Designing a nanobody against ribosomal protein uS10

The target was uS10, a protein of the small ribosomal subunit, from an unclassified member of the Halobacteriales; the sequence may cover just one domain. Its binding site combined strands and loops. Every structure and binding effect described here was computed, and none was measured.

Target sequence: MTSVTKLTLSSGDRGTLDAVVSDIVSVVERKGADLRGPHTDPPTEYRVPRSKTLTGGGGRFSPWSYTVYTREMEIVGHEDAARVAATYEFPPKVHVEVELDRIHTAGSRNR

Starting nanobody: QVQLQESGGGLVQAGGSLRLSCAASGNTFGIIIMGWYRQAPGKEREFVAAIAYDGSTKYADSVKGRFTISRDNAKNTVYLQMNSLKPEDTAVYYCASIVDNYWGQGTQVTVSS

Folding the sequences together gives this model.
Amino acid sequence: MTSVTKLTLSSGDRGTLDAVVSDIVSVVERKGADLRGPHTDPPTEYRVPRSKTLTGGGGRFSPWSYTVYTREMEIVGHEDAARVAATYEFPPKVHVEVELDRIHTAGSRNR
Amino acid sequence: QVQLQESGGGLVQAGGSLRLSCAASGNTFGIIIMGWYRQAPGKEREFVAAIAYDGSTKYADSVKGRFTISRDNAKNTVYLQMNSLKPEDTAVYYCASIVDNYWGQGTQVTVSS
Repeated sequence: MTSVTKLTLSSGDRGTLDAVVSDIVSVVERKGADLRGPHTDPPTEYRVPRSKTLTGGGGRFSPWSYTVYTREMEIVGHEDAARVAATYEFPPKVHVEVELDRIHTAGSRNR
Repeated sequence: QVQLQESGGGLVQAGGSLRLSCAASGNTFGIIIMGWYRQAPGKEREFVAAIAYDGSTKYADSVKGRFTISRDNAKNTVYLQMNSLKPEDTAVYYCASIVDNYWGQGTQVTVSS
């Protein structure tokens, strides 16, 4: 029986994101866990629309944009390493999602 | 997906203050960039303020210095502190998830002279 812990980490601050990822990788590898990644996803740029209508007055036609950087990694088995990674004290700038899949691979429901 | 619930609207005198709240539920990437828009009668919905998960903010020129957007990531809640209110700030204020292109139902703000 094998669990897979997936971490998806996102931030607009690439430097902080990569530092956190590096710390987690170091801890996981030091414990001898099977680590997949970290994988770098393409950055996503979000633009905040000013309005649904035509141009407004001067100075307001440049919408704000924000680039989000994302890293993904998976820890296969090794419950202790996965627990340490999942309970890492993430800085406020980093959004994290933790997903745990157990054992049966996706779609193995006939047991 | 993300669910948004605005609160805090009401009637206030010109020069007064009001604080809007937007509670988000659903643990998705939809909360990474949140914002406030407003729509006055007979006008198009317009941008007021936006805030990213890291605290970065952007404001419309018409509200800079008077309005402050903030967020509490532990509560998945976004706030709009509105100070020095003017009658032209009268509108329905909508909380928005910019990532999901999703809007709340809105809360009415009325500023009387």

Both chains are numbered sequentially, without an antibody numbering scheme. The target's strands contributed Tyr46, Tyr66, Val68, His95 and Glu97 to the site, and its loops contributed Val48, Arg50, Trp64, Pro92 and Lys93. All mutations were in the binder, and each mutant was compared with its parent, the best design up to that point.

The predicted affinity of the I33L, Y53K, K58E mutant came out ahead of the starting design's. In CDR1, Leu33 lay against target Tyr46, Trp64 and Tyr66, as isoleucine had. In CDR2, residue 53 shifted from target Val94 and His95 to Pro92 and Lys93, while Glu58 kept the contact with target Trp64 and added a salt bridge to Arg50. Replacing a positive charge near an arginine with a negative one plausibly helped, although the individual effects could not be separated. This mutant became the parent.

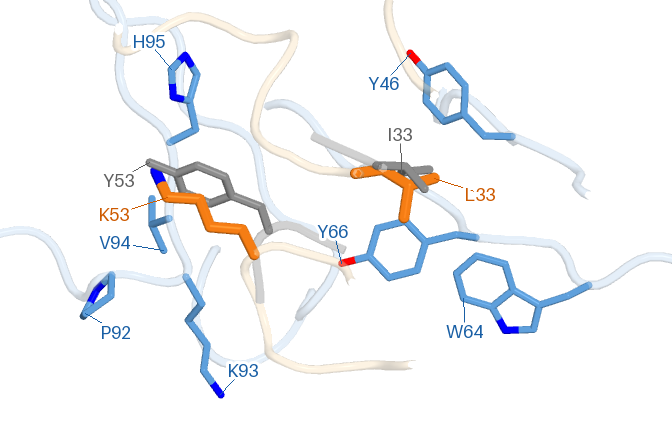
Y53K and I33L near target Tyr46, Trp64, Tyr66 and Pro92 to His95, with old side chains gray, new ones orange and target residues blue. In every panel, a dashed line is a polar contact in that particular model; some don't hold up in repeat predictions, and the text doesn't count them.

With V99T, the binder ended up binding far worse in the prediction. Val99 in CDR3 had rested on target Tyr46, and the mutant could not be placed reliably. Threonine is nearly the same shape as valine but swaps a methyl for a hydroxyl, suggesting that this contact needed a nonpolar surface.

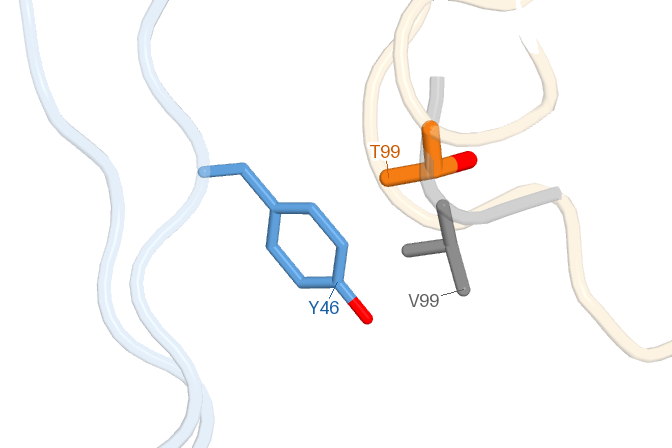
V99T beside target Tyr46.

Following F29Q, L33S and T57V, the target was expected to be bound much less well than by the parent. No dependable complex emerged. Binder Phe29 had lain against target His95, and Leu33 against the three aromatic residues, whereas Thr57 only grazed target Trp64. Making two hydrophobic contact residues polar was the likeliest cause.

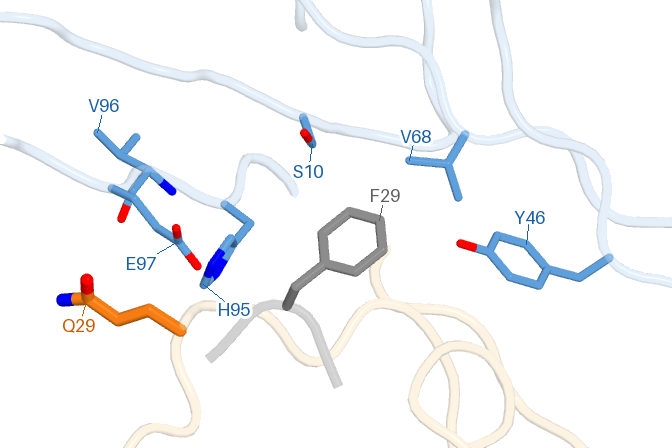
F29Q, overlaid on the parent's pose, near target Val68, His95 and Glu97.

L33W likely made the nanobody a far looser binder, and left its position on the target uncertain. Tryptophan is hydrophobic, but its rigid double ring was probably too large for the space leucine filled among target Tyr46, Trp64 and Tyr66.

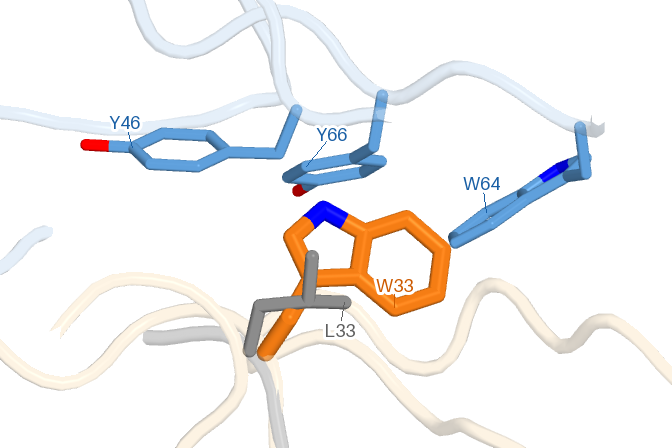
L33W, overlaid on the parent's pose, among target Tyr46, Trp64 and Tyr66.

The computed affinity of the N27G, S56K mutant exceeded the parent's. Residue 27 remained at the fringe of target His95, but Lys56 lay against target Tyr66, which serine had scarcely reached. A lysine's long hydrocarbon stem can cover an aromatic ring. Binder Phe29 also gained a backbone hydrogen bond to target Glu97, Ile31 met His95, and Lys53 moved from Pro92 and Lys93 to His95. Both mutations were carried forward.

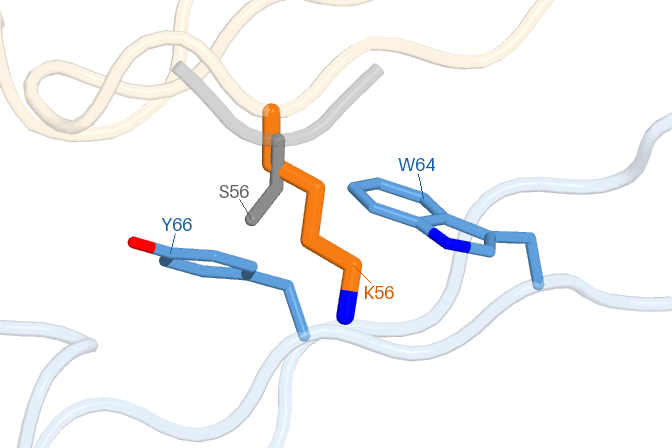
S56K beside target Trp64 and Tyr66.

As for T28V, L33F and E58K, the binder was predicted to bind far worse, with no trustworthy pose. Thr28 had been peripheral, so suspicion fell on the other two: a ring at binder position 33 may have crowded the target's aromatic residues, and Lys58 could not form the salt bridge to target Arg50.

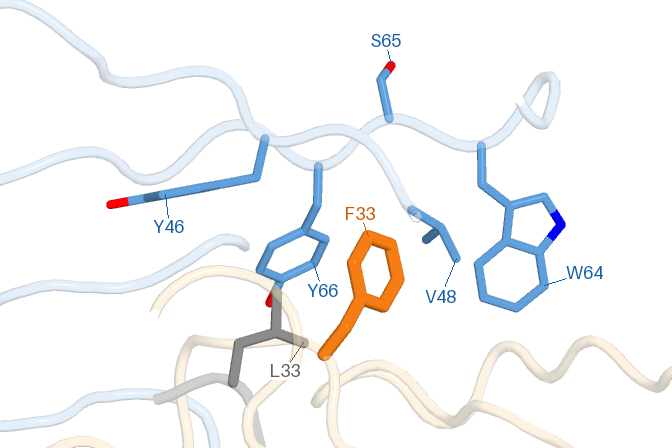
L33F near target Tyr46, Trp64 and Tyr66.

After G27N, A50V and G55D, the target was expected to be held more tightly than by the parent. The restored Asn27 now hydrogen-bonded to target His95, Val50 offered target Trp64 a larger nonpolar side chain than alanine had, and binder Lys53 regained target Pro92. Asp55 made no lasting contact. No one mutation could be credited, and all three entered the new parent.

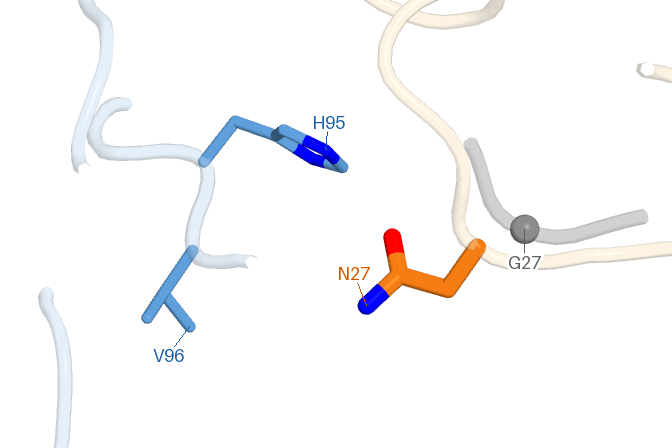
G27N beside target His95 and Val96.

V50W with D54N likely made a much looser binder. Trp50 reached target Val48 and Tyr66 as well as Trp64, and the binder's framework gained hydrogen bonds to the target backbone at Pro49 and Arg50. However, binder Leu33 lost target Trp64, and Glu58 lost its packing against Arg50. Asn54 kept aspartate's hydrogen bond to target Tyr66 but lacked its negative charge beside Lys93. Either crowding or the lost charge could have outweighed the added contacts.

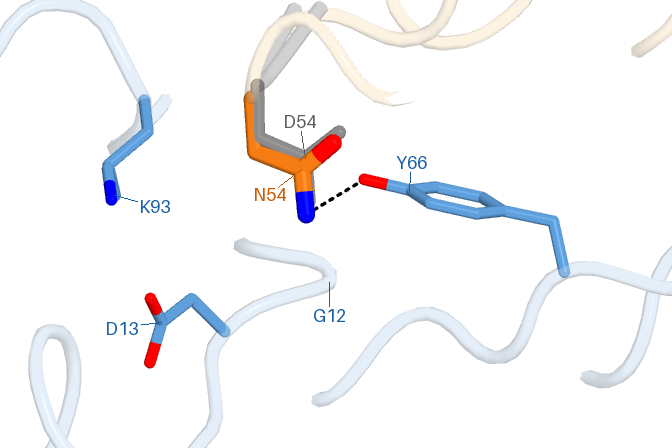
D54N near target Tyr66 and Lys93.

The modelled affinity of the I32V, L33F, D54N mutant fell far behind the parent's. With no reliable pose, only the old contacts offered clues. Valine shortened a side chain that had touched target Val68 and His95, and the other two mutations had each appeared in a mutant predicted to bind poorly, so the cause remained unresolved.

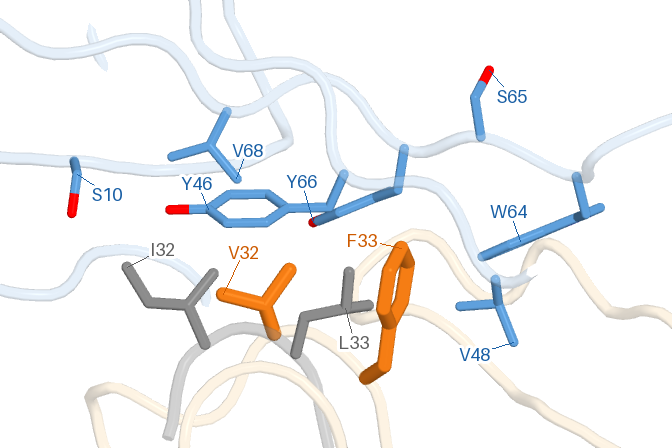
L33F and I32V near target Tyr46, Trp64, Tyr66 and Val68.

With D54W and Y59W, predicted binding ended up far worse. Trp54 still touched target Lys93 but lost both the hydrogen bond and the packing with Tyr66, and binder Phe29 and Ile32 came away from target Val68. Residue 59 only brushed target Arg50 before and after, which pointed to position 54 as the more probable cause.

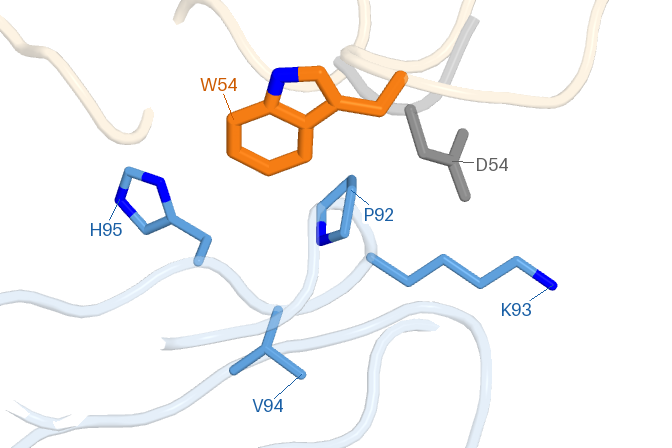
D54W near target Pro92 to His95, with the parent overlaid on the mutant's pose.

Following I32R and V50S, the target was predicted to be bound far more weakly, and no convincing complex formed. Ile32 had covered target Val68 and His95, and Val50 had touched Trp64. A charged group and a hydroxyl presumably suited these largely nonpolar contacts poorly.

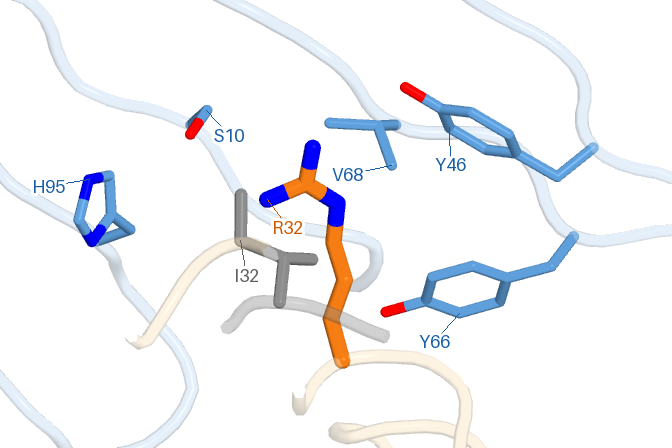
I32R near target Val68 and His95.

V99I likely made the nanobody a tighter binder than its parent. Isoleucine stayed on target Tyr46, and framework Glu44 gained a contact with target Lys52. An extra carbon probably covered the tyrosine ring better, consistent with the predicted penalty for polar threonine here. This mutant became the parent.

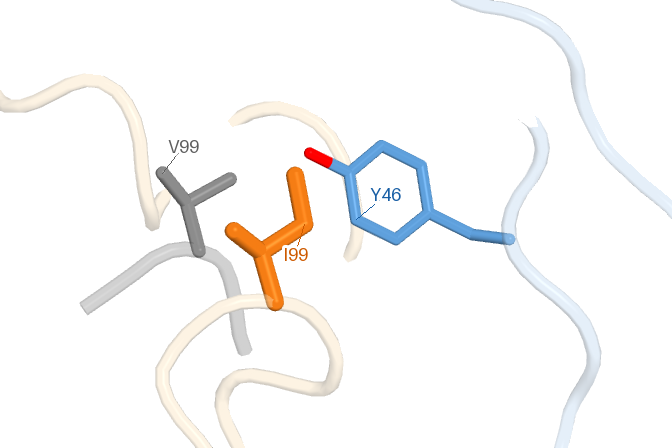
V99I beside target Tyr46.

The predicted affinity of the K53F, E58K, N101G mutant came out behind. Phe53 lay against target Lys93, Val94 and His95, but could not make the hydrogen bond that Lys53 now donated to the backbone of target Pro92. Lys58 retained target Trp64 while returning a positive charge to the neighborhood of Arg50. Either could have mattered; Gly101 hardly met the target.

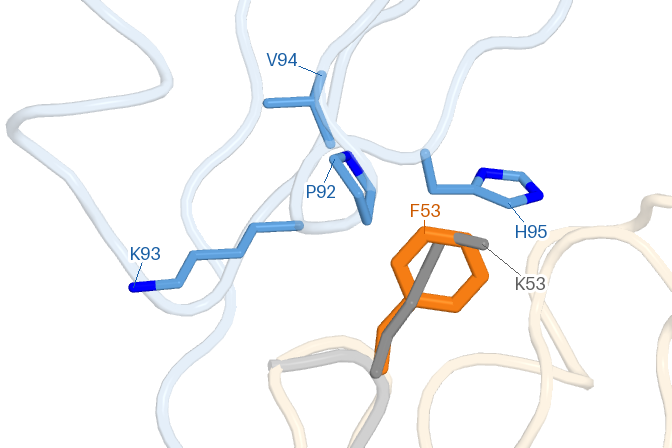
K53F beside target Pro92 to His95.

As for E58D, the binder was computed to bind about as well as before. Glu58 in this parent touched only target Trp64, whereas aspartate added a salt bridge to Arg50 and a hydrogen bond to Ser62. Exposed polar pairs may barely repay the cost of shedding water. Glu58 stayed.

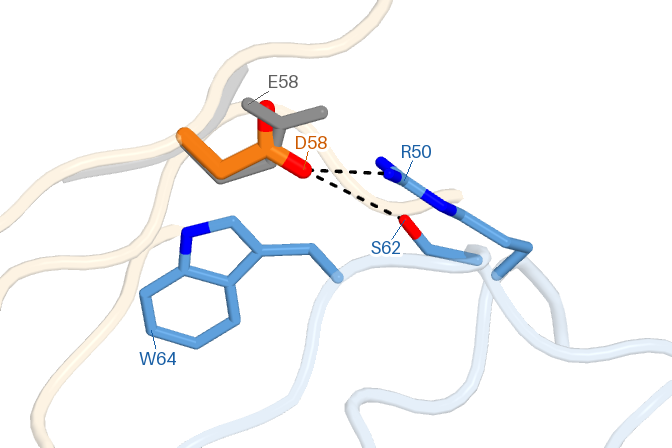
E58D near target Arg50, Ser62 and Trp64.

After F29Y and V50A, the target was expected to be bound about as well as by the parent, which was retained. Tyr29 preserved phenylalanine's contacts with target Ser10 and Val68 and its backbone hydrogen bonds to His95 and Glu97, and also packed and hydrogen-bonded with Tyr46. Ala50 still touched target Trp64. Both changes may have been neutral, or they may have cancelled.

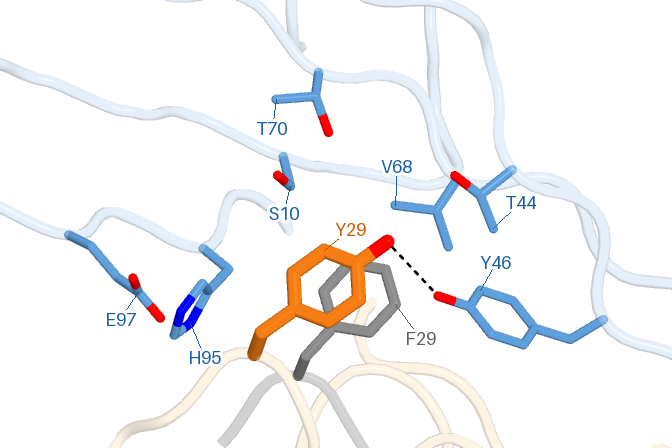
F29Y near target Ser10, Tyr46, Val68, His95 and Glu97.

N27Y, L33Y and A96L together likely made a far looser binder, with no credible pose. Asn27 had been marginal in this parent, and Ala96 had no stable target contact. Another ring at binder position 33, among the target's aromatic residues, was the leading suspect, though it was not tested alone.

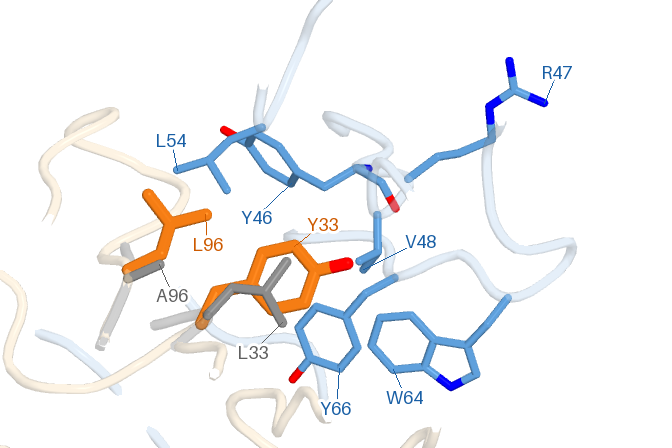
L33Y and A96L, overlaid on the parent's pose, near target Tyr46, Val48, Trp64 and Tyr66.

The computed affinity of the K53T mutant fell below the parent's. Threonine only skimmed target Pro92 and Lys93, losing lysine's hydrogen bond to the Pro92 backbone and its contact with His95. This single mutation suggested that a long side chain with a donor at its tip suited the position.

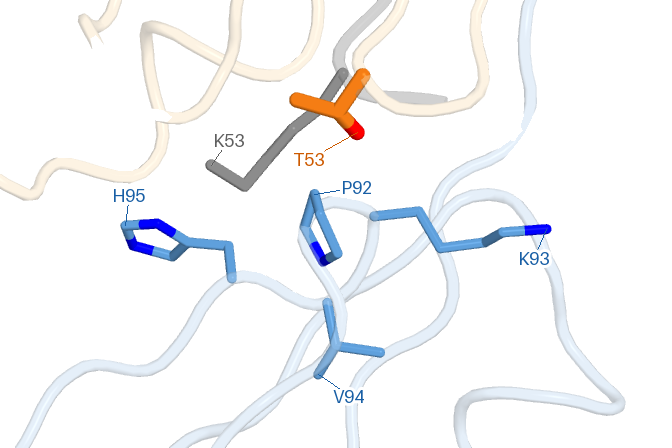
K53T beside target Pro92 to His95.

With K53G and I98F, the binder ended up binding far worse in the prediction. Glycine gave up nearly all of lysine's contacts. Phe98 reached target Val48, but binder Glu44 lost target Lys52, and binder Lys56 lost target Tyr66. The missing lysine probably contributed, although the added ring may also have disturbed the fit.

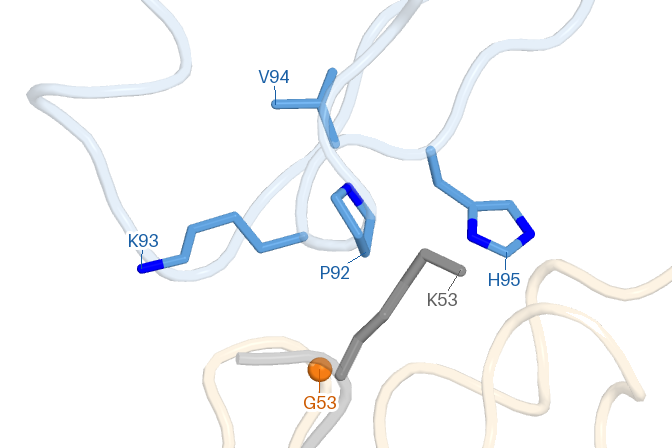
K53G beside target Pro92 to His95.

The best design overall was the V99I mutant, which carried I33L, A50V, Y53K, G55D, S56K, K58E and V99I relative to the start. It was predicted to bind far better than the starting nanobody, through a confidently modelled interface.

Final nanobody: QVQLQESGGGLVQAGGSLRLSCAASGNTFGIILMGWYRQAPGKEREFVAVIAKDDKTEYADSVKGRFTISRDNAKNTVYLQMNSLKPEDTAVYYCASIIDNYWGQGTQVTVSS

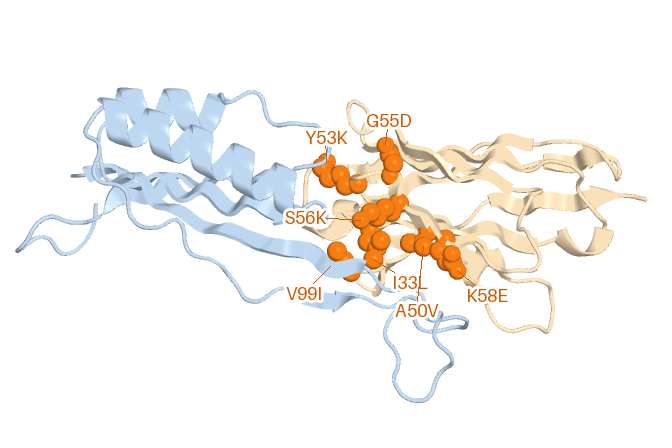
The whole final complex, with the target pale blue, the binder pale orange and side chains that differ from the start as orange spheres.

The predictions favored nonpolar side chains of modest size against the target's Tyr46, Trp64 and Tyr66: leucine or isoleucine at binder position 33, valine or alanine at 50, and isoleucine at 99. Phenylalanine or tyrosine at 29 and isoleucine at 32 covered the patch around target Val68 and His95. Around this core, the preferred binder had Lys53 reaching the backbone of target Pro92, Asp54 and Lys56 on target Tyr66, and an acidic residue at 58 near target Arg50.

The clearest things to avoid, each tested alone, were tryptophan at binder position 33 and threonine at 53 or 99. Combined mutations also argued, less directly, against other rings at 33, tryptophan at 50 or 54, lysine at 58, and strongly polar replacements for the hydrophobic contact residues.